The starting design is a 119-residue nanobody (VHH) that sits across a helix and a neighbouring strand of UPF0102 protein DWQ48_02835, from Bacteroidota. All structures and binding effects here are computed predictions, with no experimental measurement behind them.

Target: MMDAKELGKLGEEMAVSFLSEKAYEILFRNYIYDRAETDIVAKDGNEIVLIEVKSRMSAYLSDPALLVSRKKQNQIIKVADHVMKEHFPDHNFRFDIIIVITNNKYTSIEHIEEAFYPMI

Starting design: QVQLQESGGGLVQAGGSLRLSCAASGFTLGPVLNGWYRQAPGKEREFVAAISSLGNTIYADSVKGRFTISRDNAKNTVYLQMNSLKPEDTAVYYCAALLRSGNRGNAYWGQGTQVTVSS

Numbering is sequential along each chain and follows no antibody scheme. The binder's CDR1 and CDR2 loops lie against the target helix around Leu10, Glu13, Met14 and Ser17, helped by framework Phe47. CDR3 reaches target Phe18 and Lys22, then follows the strand, where binder Asn103, Gly105 and Ala107 form backbone hydrogen bonds with target His111, Ile109 and Thr107, respectively. This design is the initial running best, and each candidate is built on, and compared with, the running best of the moment.

The first candidate, Gly102Trp in CDR3, ranks far worse. The glycine only grazes target Phe18 and Lys22, yet with tryptophan the binder has no reliable placement. The loop may need glycine's small size or flexibility.

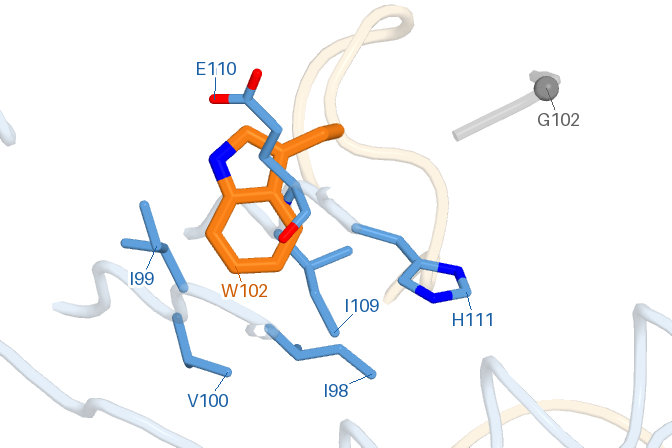
Gly102Trp laid onto the earlier pose, with the old side chain gray, the new one orange, and target Ile98 to Val100 and Ile109 to His111 blue. Dashes in these pictures mark polar contacts in a single prediction; the text goes by what most predictions agree on, which may be fewer bonds.

Ser53Gly in CDR2 with Arg104Ser in CDR3 is predicted to be advantageous, and both swaps enter the running best. Position 53 gives up its side-chain contacts with target Ser17 but keeps its backbone hydrogen bond. Position 104 loses a salt bridge to target Glu110, and binder Arg100 loses another to target Glu21. These losses do not explain the gain, and neither swap can be credited alone.

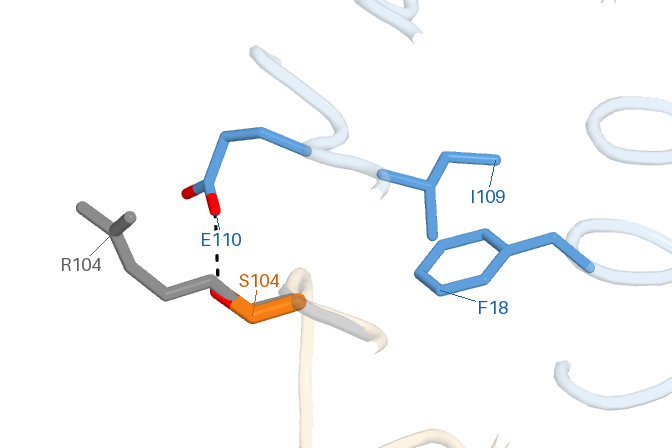
Arg104Ser beside target Phe18, Ile109 and Glu110.

Asn106Asp in CDR3 is predicted to be tolerated, ranking about the same, and is not kept. Both residues merely brush target Thr107 and Ser108, which may be why the added charge matters little.

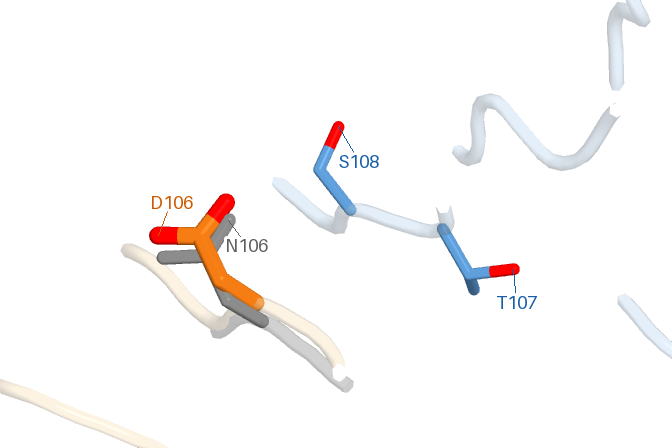
Asn106Asp beside target Thr107 and Ser108.

With Asn103Ile, also in CDR3, the design ranks far worse. Asparagine hydrogen-bonds to target Lys22 and rests against His111, whereas the variant cannot be confidently positioned. Isoleucine has no polar side-chain group, and its branching may also disturb the backbone pairing.

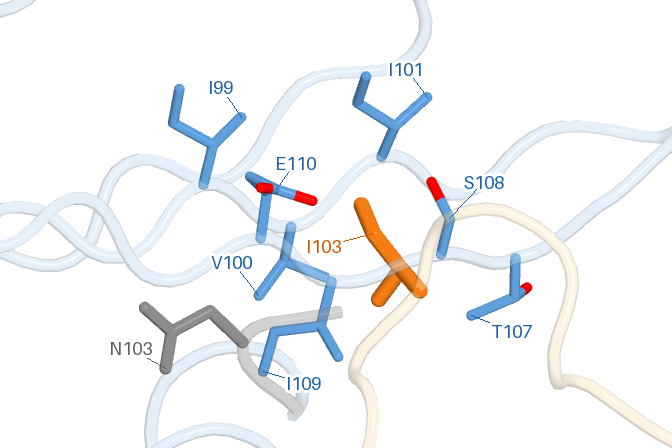
Asn103Ile laid onto the earlier pose, with target Ile99 to Ile101 and Thr107 to Glu110.

Pairing Pro31Ile in CDR1 with Leu54Phe in CDR2 ranks worse. Glancing contacts become fuller ones, with isoleucine against target Ser20 and Glu21 and phenylalanine against Val16 and Ser20. However, binder Gly53 loses its hydrogen bond to target Ser17, suggesting that the added bulk shifts CDR2.

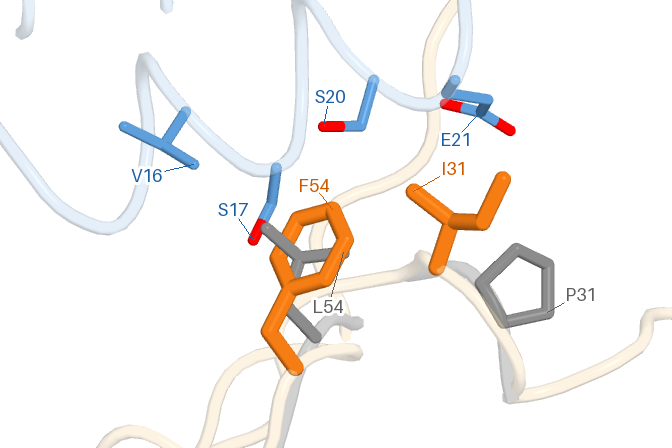
Pro31Ile and Leu54Phe with target Val16, Ser17, Ser20 and Glu21.

The CDR3 swap Ser104Pro is predicted to be severely damaging. Serine has little contact with target Phe18 and Ile109, but it lies between two residues that pair with the strand. Proline's ring plausibly restricts that stretch of backbone, and no dependable pose emerges.

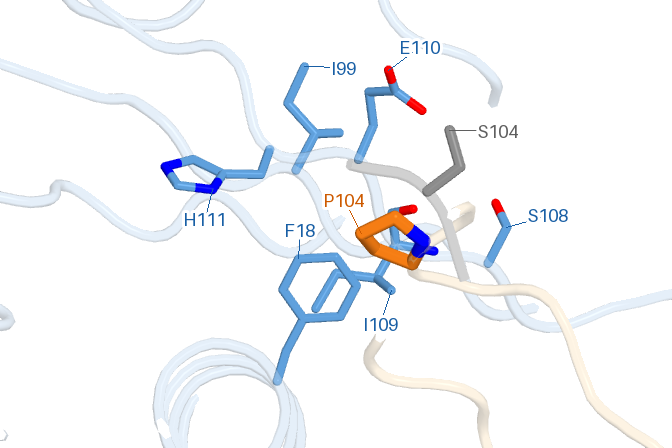
Ser104Pro laid onto the earlier pose, with target Phe18, Ile99 and Ser108 to His111.

A candidate combining Pro31Arg in CDR1 and Ala107Thr in CDR3 ranks worse. The arginine leans on target Glu21, which proline only skims, and the new threonine adds a hydrogen bond to the backbone of target Thr107. These added contacts leave the decline unexplained.

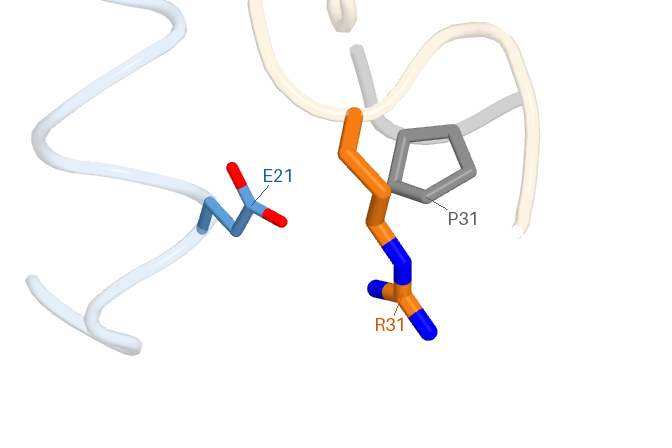
Pro31Arg beside target Glu21.

Leu33Glu in CDR1 together with Asn106Arg in CDR3 ranks far worse. Leucine lies against target Glu13, Met14 and Ser17, while the asparagine is peripheral, and the variant has no trustworthy placement. Putting a carboxylate beside target Glu13 is a likely cost, though the arginine may contribute.

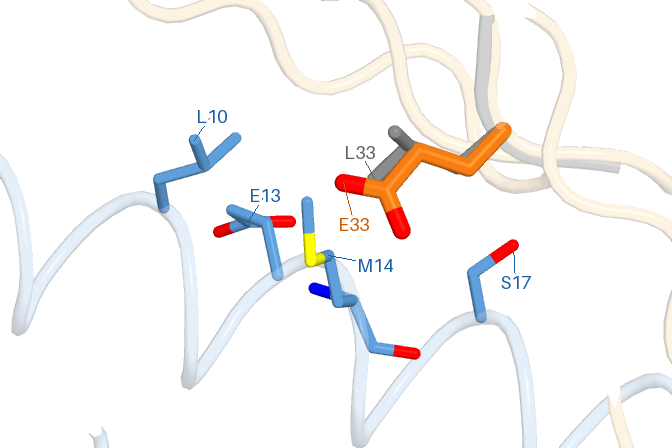
Leu33Glu laid onto the earlier pose, with target Leu10, Glu13, Met14 and Ser17.

Combining Val32Tyr in CDR1 with Gly105Trp in CDR3 is predicted to be highly damaging. Valine scarcely reaches target Ser17 and Glu21, but glycine bonds to the backbone of target Ile109. The variant's pose is uncertain, possibly because tryptophan obstructs that close approach.

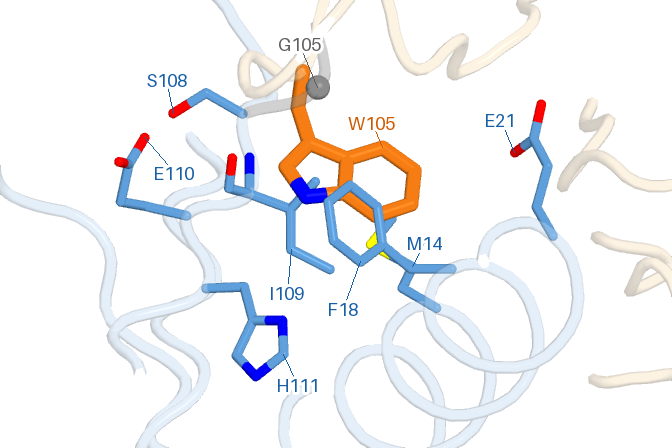
Gly105Trp laid onto the earlier pose, with target Met14, Phe18, Glu21 and Ser108 to His111.

Asn56His in CDR2 with Gly105Met in CDR3 ranks far worse. Both original residues make hydrogen bonds, to target Glu13 and Ile109 respectively. The variant yields no convincing complex, and either swap could be responsible.

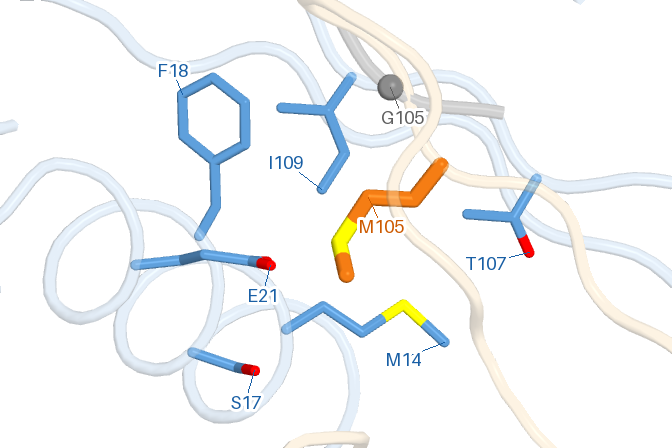
Gly105Met with target Met14, Ser17, Phe18, Glu21, Thr107 and Ile109.

Leu33Phe in CDR1 ranks better and joins the running best. Phenylalanine keeps leucine's contacts with target Glu13, Met14 and Ser17 and extends to Leu10, so the ring appears to cover this partly hydrophobic helix face more fully. Elsewhere, binder Leu54 and Arg100 settle against target Val16 and Glu21, respectively. Binder Asp61 loses its proximity to the like-charged target Asp3, but also a hydrogen bond to Glu6.

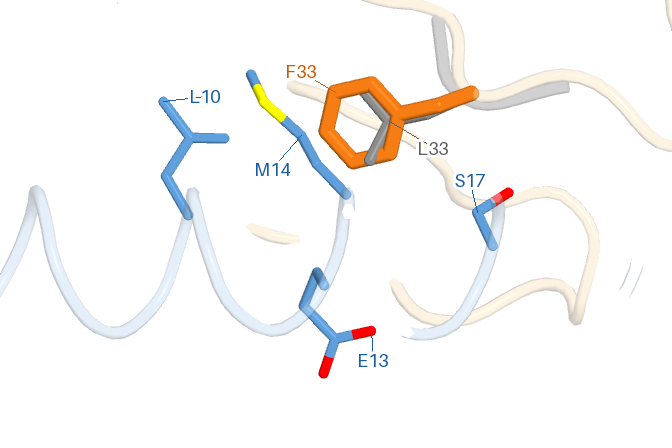
Leu33Phe with target Leu10, Glu13, Met14 and Ser17.

On its own, Gly105Ile in CDR3 ranks far worse. The backbone pairing with target Ile109 gives way to an unresolved pose. A single swap at this position is thus enough to upset the model, probably because there is little room for a side chain.

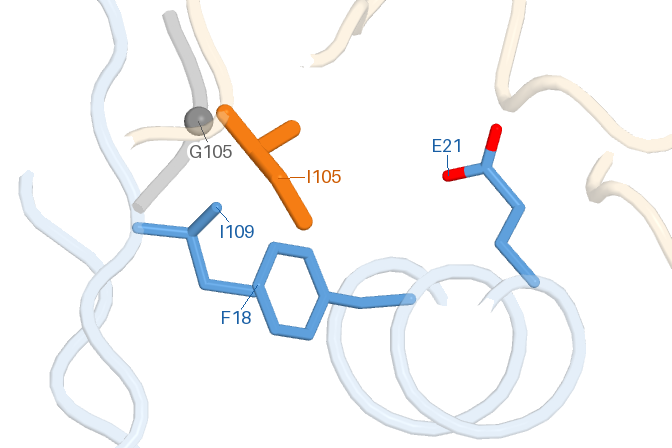
Gly105Ile laid onto the earlier pose, with target Phe18, Glu21 and Ile109.

Phe33Glu in CDR1 is predicted to be strongly damaging. The ring spanning target Leu10 and Met14 is gone, and the binder cannot be placed reliably. Glutamate would be expected to resist burial there and to repel target Glu13.

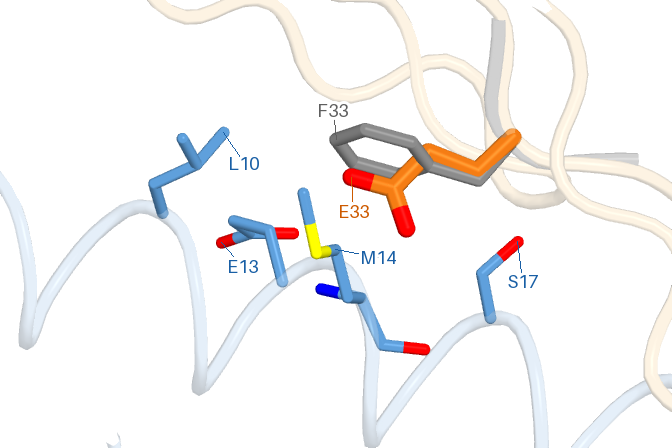
Phe33Glu laid onto the earlier pose, with target Leu10, Glu13, Met14 and Ser17.

The candidate carrying Val32His in CDR1 and Ser104Ile in CDR3 ranks far worse. Valine lightly touches target Glu21, as serine does Phe18, Ile109 and Glu110, and neither replacement holds a consistent contact. Such small losses do not account for so large a drop.

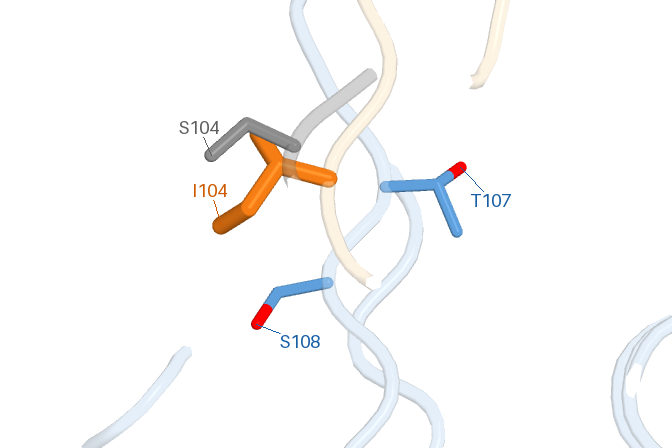
Ser104Ile with target Thr107 and Ser108, the old binder laid onto the new pose.

Ala107Gln in CDR3 leaves the ranking essentially unchanged and is not carried forward. Glutamine preserves the backbone pairing with target Thr107 and adds hydrogen bonds to that residue. Their benefit may be offset by the cost of stripping water from a flexible side chain and fixing it in place.

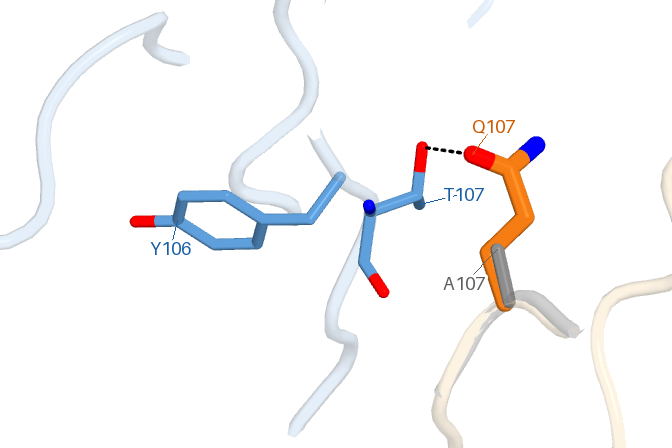
Ala107Gln beside target Tyr106 and Thr107.

Gly105Val in CDR3 ranks worse. Valine presses against target Phe18, Ser108 and Ile109, but the backbone bond to Ile109 disappears, as does that between binder Ala107 and target Thr107. The side chain seems to pry the loop from the strand, consistent with the larger residues tried here.

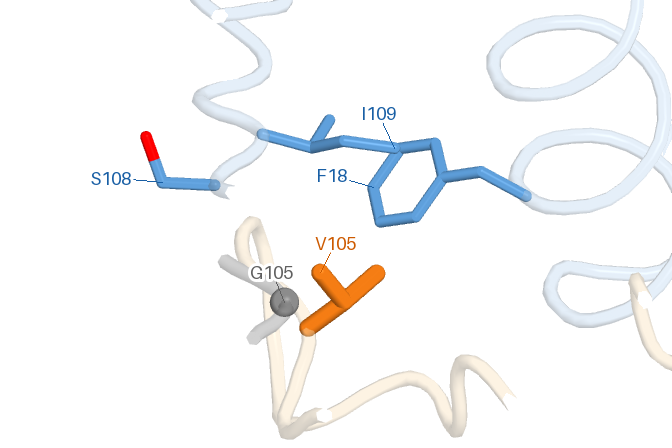
Gly105Val with target Phe18, Ser108 and Ile109.

In CDR2, Ile58Pro is predicted to be damaging. Isoleucine sits firmly on target Leu10 and Glu13, which proline hardly reaches. Reduced nonpolar packing is the likely cause, perhaps compounded by a constrained backbone.

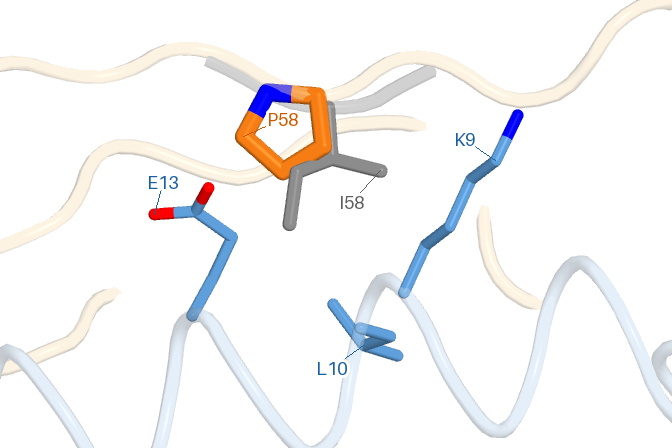
Ile58Pro with target Lys9, Leu10 and Glu13.

With Phe33Val in CDR1, the design ranks far worse. Valine retains contact with target Met14 but loses Leu10, Glu13 and Ser17. Hydrophobicity alone therefore seems insufficient, as the position also needs reach.

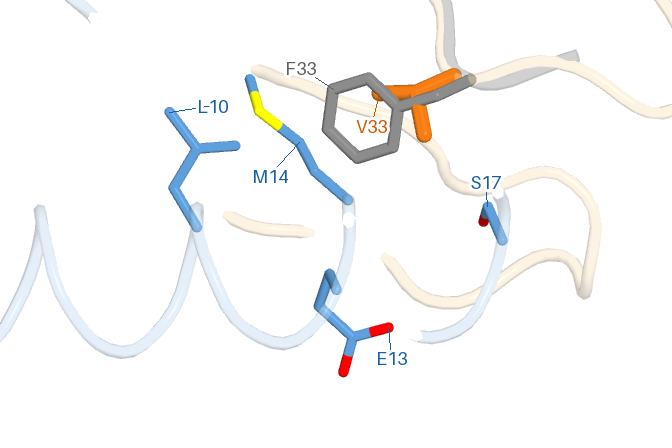
Phe33Val with target Leu10, Glu13, Met14 and Ser17.

Val32Ile in CDR1 is predicted to be tolerated without gain, so the running best stands. Either side chain only skims target Glu21, apparently leaving the extra carbon little to do.

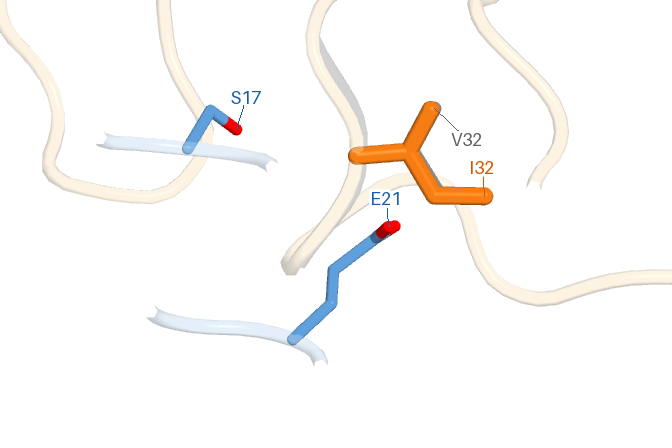
Val32Ile beside target Ser17 and Glu21.

The overall best design carries Leu33Phe, Ser53Gly and Arg104Ser. It ranks far better than the start, and its interface is predicted with confidence.

Final design: QVQLQESGGGLVQAGGSLRLSCAASGFTLGPVFNGWYRQAPGKEREFVAAISGLGNTIYADSVKGRFTISRDNAKNTVYLQMNSLKPEDTAVYYCAALLRSGNSGNAYWGQGTQVTVSS

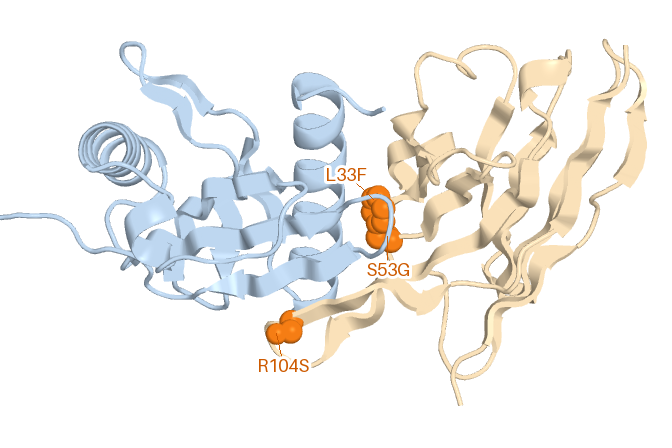
The final complex, with the target pale blue, the binder pale orange and the side chains that differ from the start as orange spheres.

Against this target, the predictions favor a binder that covers the helix with nonpolar side chains while pairing its backbone with the strand. On the helix, binder position 33 does best with a large hydrophobic residue: phenylalanine outranks leucine, while valine and glutamate fare very poorly. Binder Ile58 supports this packing, and Phe47 and Leu98, though never varied, contact the same patch of target Leu10 and Met14. Binder Gly53 and Asn56 supply hydrogen bonds alongside.

On the strand, the predictions favor keeping binder Gly105 free of a side chain, retaining Asn103 and preserving the backbone bond at position 107, where alanine and glutamine both serve. They disfavor tryptophan at binder position 102 and proline at 104 or 58, while conservative swaps at 32 and 106 make little difference. The starting salt bridges appear dispensable, and added side-chain contact is not favored where it costs a backbone hydrogen bond to target Ser17 or to the strand.